Interviewer: A phenylalanine on one strand of the target, Peptidase S24-like, has several side chains of a 93-residue minibinder gathered around it.

The target sequence is: MRTKRIQLAEMLPYMVEKLDAQGQVIFTVAGRSMMPTLRDRVDRACIVGAPDCLSKYDMPLYIRDSGQYVLHRVVKVSIDGTYVLRGDHQYFSEPGIRQDQIIGVVKGFWRGGHYISCQNPWYRLYCRIWWLFYPLRYVVLRARGHMGRLMKKTNKNS

The starting binder, our first template, is: SKAEEEYERDKKEILKFLRKHKKDFKKFLKKFGIDVDDIDVEKQGGSLLMLFHLFVAELEAKGLVPPLDFSFSTEMLNDKEFLKELFDILQSN

Co-folded model of the target and the binder:
Amino acid sequence: MRTKRIQLAEMLPYMVEKLDAQGQVIFTVAGRSMMPTLRDRVDRACIVGAPDCLSKYDMPLYIRDSGQYVLHRVVKVSIDGTYVLRGDHQYFSEPGIRQDQIIGVVKGFWRGGHYISCQNPWYRLYCRIWWLFYPLRYVVLRARGHMGRLMKKTNKNS
Amino acid sequence: SKAEEEYERDKKEILKFLRKHKKDFKKFLKKFGIDVDDIDVEKQGGSLLMLFHLFVAELEAKGLVPPLDFSFSTEMLNDKEFLKELFDILQSN
């Protein structure tokens, strides 16, 4: 038995093992990064043990190297086995997320009191449509950021 | 707001539940070789809460506790102040 401080990486196997044994845990989702799919502090997600390989559109719960817990969407599975993750409300992507950072994956979620399985064909169509409109969302979000900087700059000069 | 009030209430109920089940949770941790005295709450507090959530889920699944009136939020995994409170309770006698 170890008597020294446990590193973050050493705790992850325990979390994964226990989640697999229990089957699921339910979280209320926080943050705006998964809007409109998961509403901040309103919607709940059922999280289960992650498969050995995630698929595009999966929503993993993972730990950044900083120790921060994040729930985002897989937008690409890279050839080297890492993932590119992005929040549904974000235009920046996070590449290089490893399988050993994945705690679990969303099986389904409650929206407006209705359970939506991540295997639901209509949900899967929604994911593809949302992904296809990413270039437009990128332009819009970037323009809003630019306009915000202009307004801040103008206020300082006046 | 209603959501912020519910979040704060849930944190209080989680801490209350921990105080009641602290001894059993320490046994749960030791089963996996985790000693509370070795935890760095600044880096590992979220992992500690996740393990507590799993412990609570196990009790609930086995029918060892009555229906719970609180929920866990993903925000709590990153709430440094809350994680410190959780850790302080776990270390106290």

How do they meet?

Designer: That residue is the target's Phe27, touched by binder Met50, His53, Phe72, Thr74 and Leu77. The binder's second helix also lies against target Met11 and Met15. All structures and binding changes here are computed predictions, not experimental observations.

Interviewer: What happens with D38E, Q44Y and F72Q?

Designer: Binder Asp38 grazes target residues 3 to 5, Gln44 hydrogen-bonds to the target's Ile6 backbone, and Phe72, in a loop, rests on target Phe27. This mutant is a far poorer predicted binder. Glu38 stays peripheral, Tyr44 spreads over target Ile6, Gln7, Leu8 and Met11, and Gln72 still reaches Phe27, though binder His53 loses it. A polar side chain may suit that ring badly, but the edits cannot be separated.

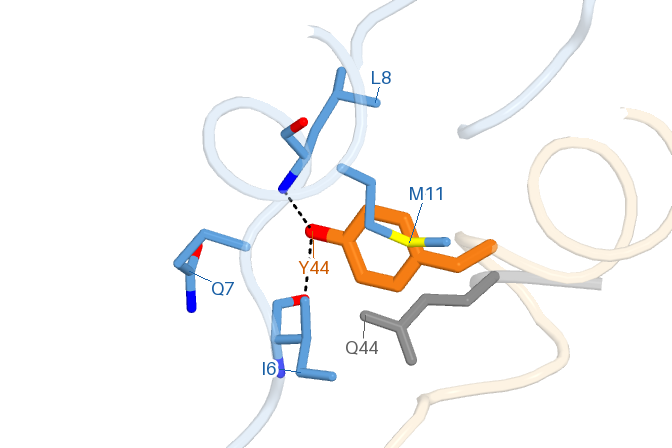
Q44Y beside target Ile6, Gln7, Leu8 and Met11, with the old side chain gray, the new one orange and target residues blue. Dashes in these pictures mark polar contacts in a single prediction; the text goes by what most predictions agree on, which may be fewer bonds.

Interviewer: And F72Y with E75L?

Designer: Besides the ring contact at 72, this involves third-helix Glu75, which touches target Ala30 and forms a salt bridge with target Arg41. Predicted binding is essentially unchanged, so the template stays. Tyr72 keeps the ring contact and Leu75 keeps Ala30, suggesting that the salt bridge is dispensable.

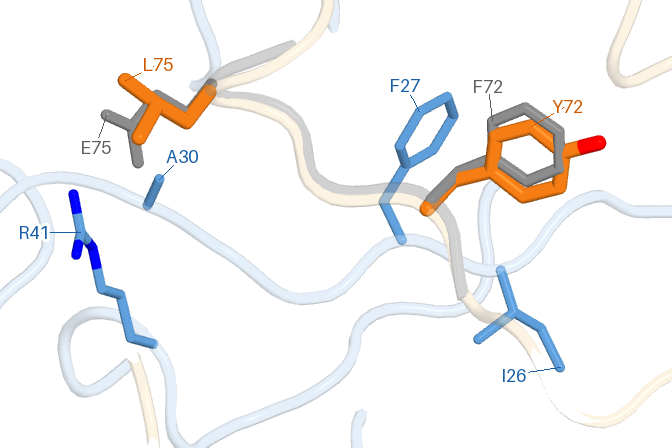
F72Y and E75L with target Ile26, Phe27, Ala30 and Arg41.

Interviewer: What about D35F with F72M?

Designer: Binder Asp35, in a loop, has no lasting target contact, while Phe72 has the target's ring. The calculation shows no real preference. Phe35 finds no partner, and Met72 still lies on target Phe27, so a hydrophobic side chain may suffice there without being aromatic.

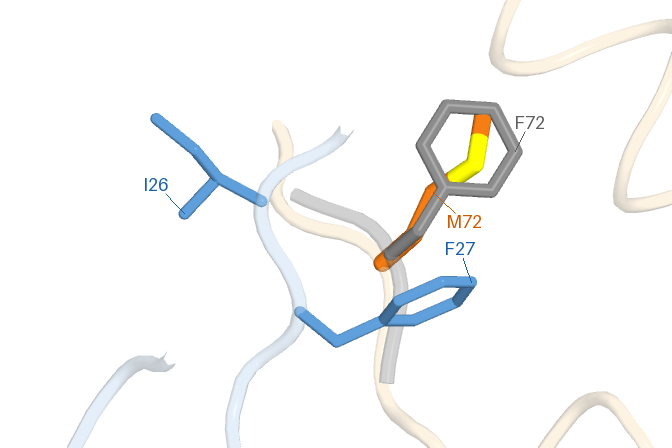
F72M with target Ile26 and Phe27.

Interviewer: How does Q44Y fare with L54D?

Designer: Both sit in the second helix, where Gln44 bonds to target Ile6 and Leu54 nestles against target Met15, Lys18 and Leu19. The mutant is inferior by the score. Tyr44 touches target Leu8 and Ala9, while Asp54 hardly reaches the target. Trading a well-packed leucine for a charge is a plausible cost.

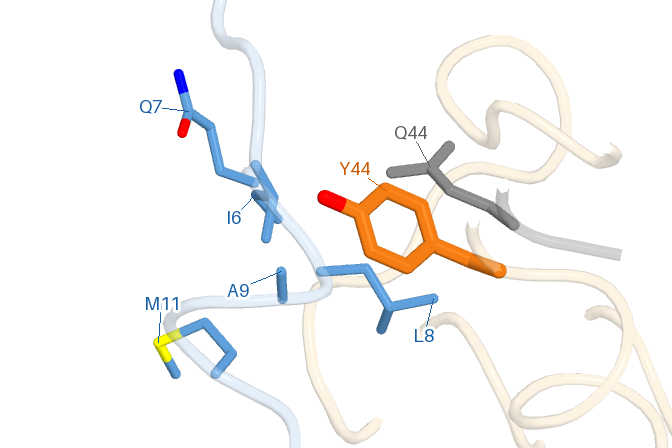
Q44Y with target Ile6, Gln7, Leu8, Ala9 and Met11.

Interviewer: Suppose we combine D35T and E75L.

Designer: Binder Asp35 is free of the target, and Glu75 pairs with target Arg41. The predicted effect is neutral. Thr35 remains free, Leu75 touches target Ala30, and binder Ser73 loses its hydrogen bond to target Thr28. Again the salt bridge seems to add little.

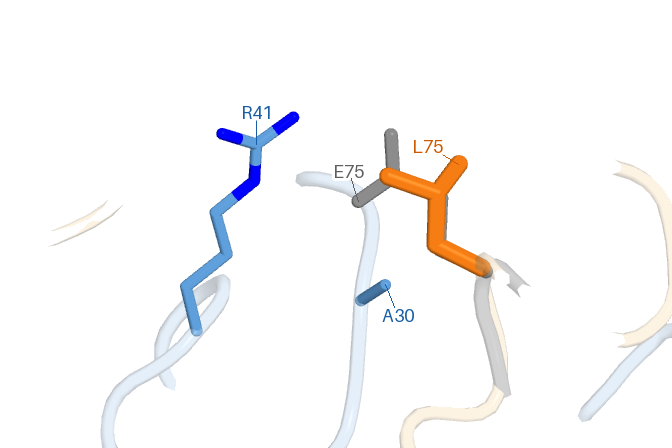
E75L with target Ala30 and Arg41.

Interviewer: What do S73L and N78K do?

Designer: Binder Ser73 bonds to the target's Thr28 backbone, while Asn78 leans on target Tyr69 and bonds to its backbone. The calculation strongly disfavors this mutant. It cannot be placed reliably on the target, so its contacts are unknown. Removing both polar anchors may be responsible.

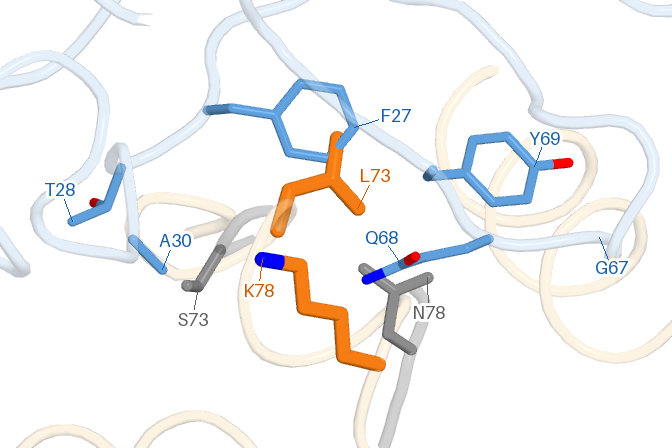
N78K and S73L laid onto the template's pose, with target Phe27, Thr28, Gln68 and Tyr69.

Interviewer: And G46P, L48M and L77I together?

Designer: Binder Gly46 and Leu48 brush target Tyr69 and Met11, respectively, and Leu77 fits among target Phe27, Leu61 and Tyr69. Predicted binding is greatly reduced. Pro46 meets Tyr69, Met48 grazes target Leu8, and Ile77 misses Leu61. Proline may strain the second helix, or isoleucine's branching may fit poorly.

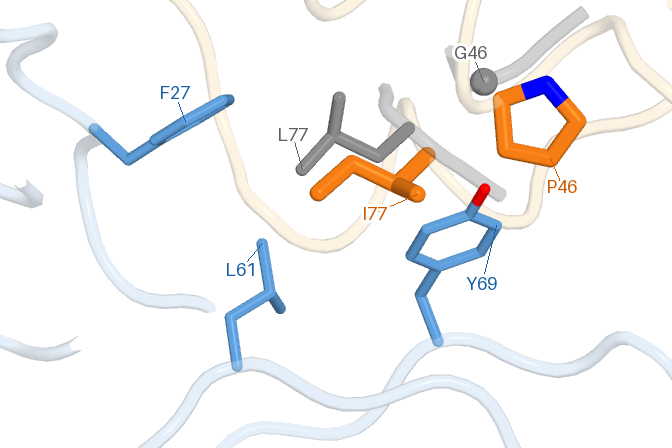
L77I and G46P with target Phe27, Leu61 and Tyr69.

Interviewer: What comes of I34K with F72H?

Designer: These binder loop residues cover target Ile6 and Phe27, respectively. The mutant is far inferior by the score. Lys34 now lies against target Met11, and His72 retains the old contacts. Both put polar groups against hydrophobic surface, which probably carries a cost for shedding water.

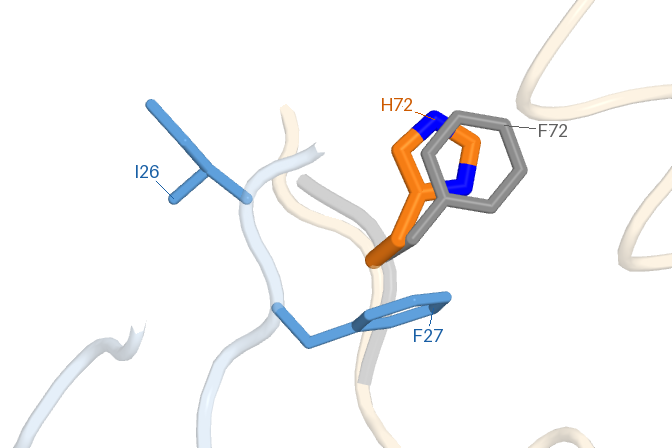
F72H with target Ile26 and Phe27.

Interviewer: How about D40F, Q44Y and F72R?

Designer: Binder Asp40 rests against target Arg5, Gln44 bonds to target Ile6, and Phe72 covers target Phe27. The predicted effect is negative. Phe40 and Tyr44 make little or no contact. Arg72 reaches target Val25 and Phe27, but binder Leu77 leaves that ring and Ser73 loses its backbone bond. The damage may be spread across these sites.

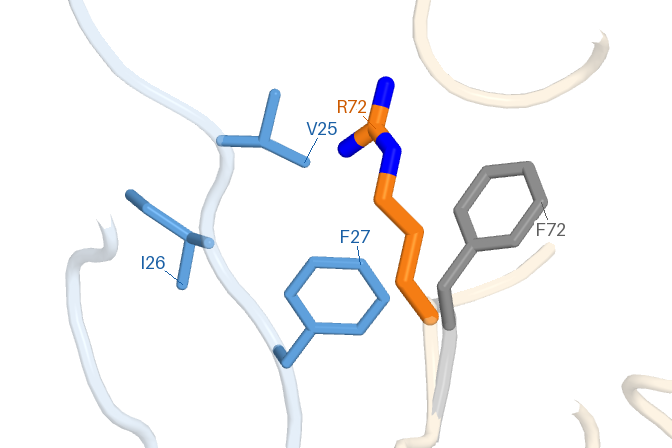
F72R with target Val25, Ile26 and Phe27.

Interviewer: What does the calculation make of D40R and T74Y?

Designer: Binder Asp40 touches target Arg5, while Thr74 touches target Phe27 and bonds to the backbone of target Thr28 and Ala30. The mutant is disfavored. Arg40 has no stable partner, although Tyr74 adds packing against target Val29, Ala30 and Leu71. Repulsion between Arg40 and target Arg5 is possible, but the contacts give no clear explanation.

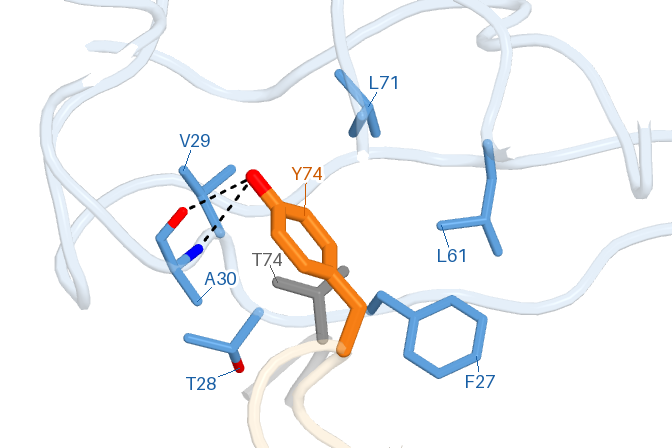
T74Y with target Phe27, Thr28, Val29, Ala30 and Leu71.

Interviewer: And S47A with A57N?

Designer: In the second helix, Ser47 sits against target Met11 and Met15 and hydrogen-bonds to target Tyr69, while Ala57 skims target Gln22 and Val25. Predicted binding is improved, and this mutant becomes the template. Ala47 gives up the side-chain bond but keeps both methionines and its backbone bond to Tyr69. Asn57 gains a bond to the target's Gln24 backbone. That bond, a better nonpolar match at 47, or both could explain it.

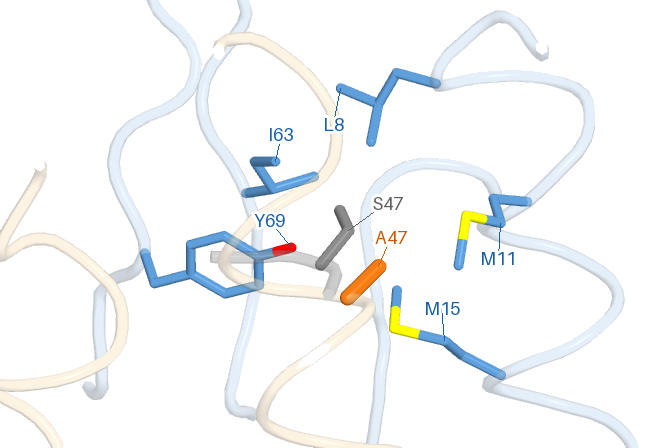
S47A with target Met11, Met15 and Tyr69.

Interviewer: What follows from Q44M, E75A and L77E?

Designer: In this template, Gln44 bonds to the backbone of target Ile6 and Gln7 and touches target Met11. Glu75 pairs with target Arg41, and Leu77 lies among target Phe27, Leu61 and Tyr69. The predicted effect is strongly negative, and no trustworthy binding arrangement emerges. I suspect the charge at hydrophobic position 77, though that edit is not isolated.

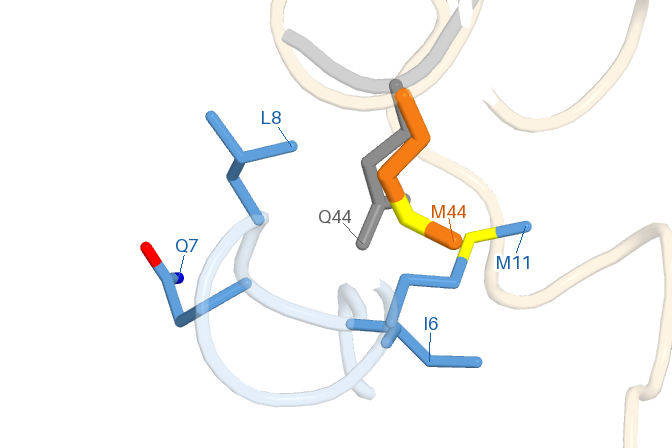
Q44M laid onto the template's pose, with target Ile6, Gln7, Leu8 and Met11.

Interviewer: How do A47G and F72E compare with the template?

Designer: Binder Ala47 touches target Met11 and Met15, and Phe72 touches target Phe27. This is a much poorer predicted binder. Gly47 loses both methionines, Glu72 brings a charge to the ring, and several contacts elsewhere lapse. Either edit could hurt, and glycine may also loosen the helix.

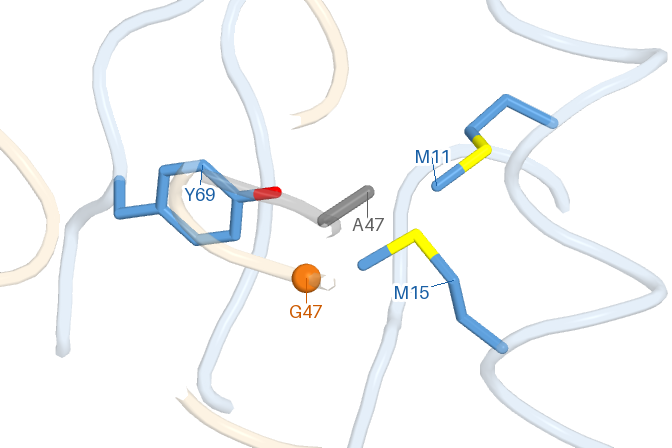
A47G with target Met11, Met15 and Tyr69.

Interviewer: What about F32N, D37Y and E75P?

Designer: First-helix Phe32 rests on target Lys18, loop residue Asp37 has no steady partner, and Glu75 meets target Ala30 and Arg41. The mutant is about level by the score, so it is not kept. Asn32 bonds to target Tyr14, Tyr37 stays unengaged, and Pro75 keeps Ala30. New contacts may offset the hydrogen bonds lost by binder Gln44 and His53.

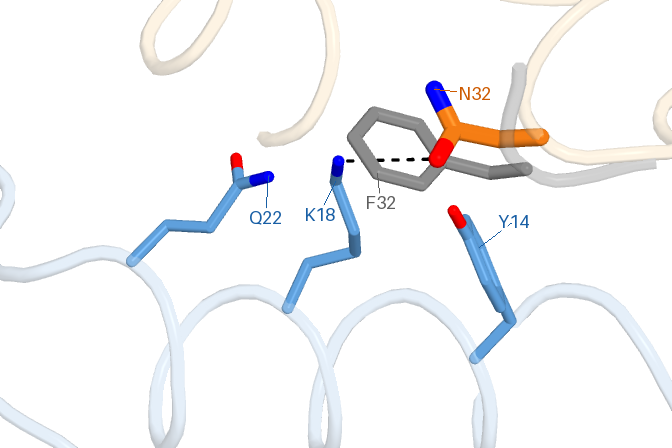
F32N with target Tyr14, Lys18 and Gln22.

Interviewer: And D38F, Q44N and E60V?

Designer: Binder Asp38 touches target Lys4 and shares a backbone bond with target Ile6. Gln44 engages target Ile6, Gln7 and Met11, while Glu60, in the second helix, has no regular contact. The mutant is superior by the score and becomes the template. Phe38 only grazes the target and Val60 stays clear, but Asn44 lies against target Leu8 and Met11. Binder Ile34, Ile39 and Leu48 also close around Met11. That hydrophobic cover may be the benefit, though no single edit can claim it.

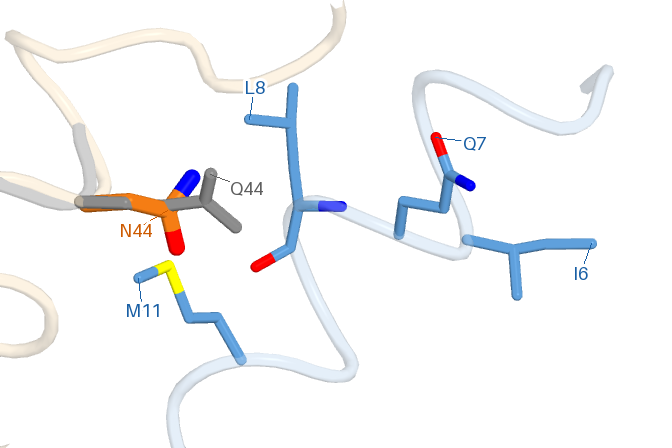
Q44N with target Ile6, Gln7, Leu8 and Met11.

Interviewer: What happens with D40I and T74L?

Designer: Binder Asp40 now lacks a partner, and Thr74 still engages target Phe27, Thr28 and Ala30. Predicted binding is about unchanged, and the template stays. Ile40 brushes target Ile6, while Leu74 gains target Leu71 but loses the Ala30 bond, perhaps an even trade.

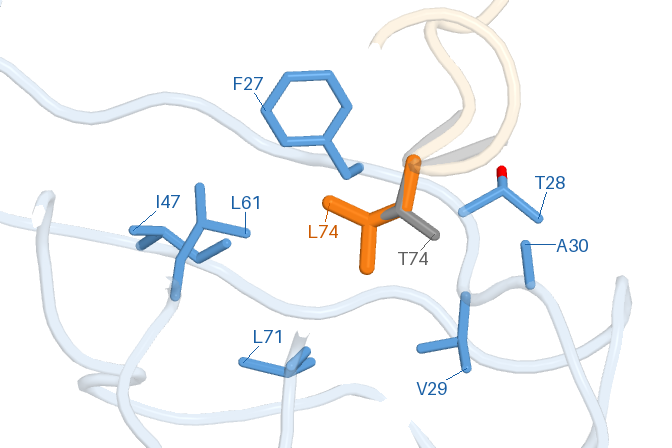
T74L with target Phe27, Thr28, Ala30 and Leu71.

Interviewer: Which design comes out best overall?

Designer: The best predicted binder carries S47A, A57N, D38F, Q44N and E60V: SKAEEEYERDKKEILKFLRKHKKDFKKFLKKFGIDVDFIDVEKNGGALLMLFHLFVNELVAKGLVPPLDFSFSTEMLNDKEFLKELFDILQSN

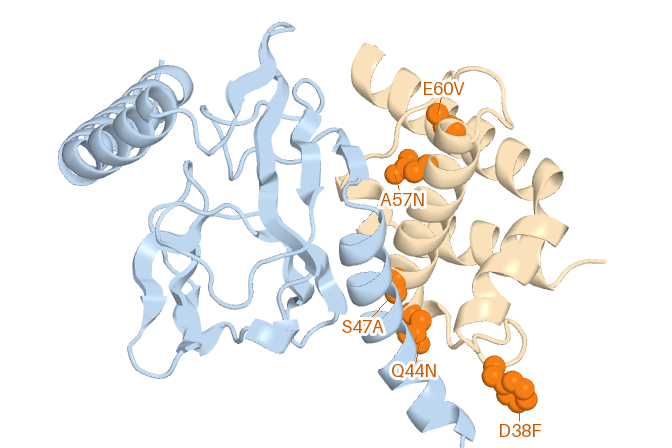
The final complex, with the target pale blue, the binder pale orange and side chains that differ from the start as orange spheres.

Interviewer: So what does this target want from a binder?

Designer: The predictions favor hydrophobic cover over two patches, with the caution that every edit comes in combination. Around target Phe27, binder Met50, His53, Phe72, Thr74 and Leu77 carry the interface. Position 72 accepts phenylalanine, tyrosine or methionine, 74 accepts threonine or leucine, and 77 is best left as leucine. Along the target helix bearing Met11, Met15 and Leu19, the favored design uses a small Ala47, a compact Asn44, and nonpolar Ile34, Ile39, Leu48, Leu51 and Leu54.

It also has polar side chains at binder positions 57, 73 and 78 that bond to the target's backbone, whereas the salt bridge from 75 appears optional. The predictions argue against glutamine, histidine or a charge at 72, acids at 54 or 77, tyrosine at 44, proline at 46 and glycine at 47.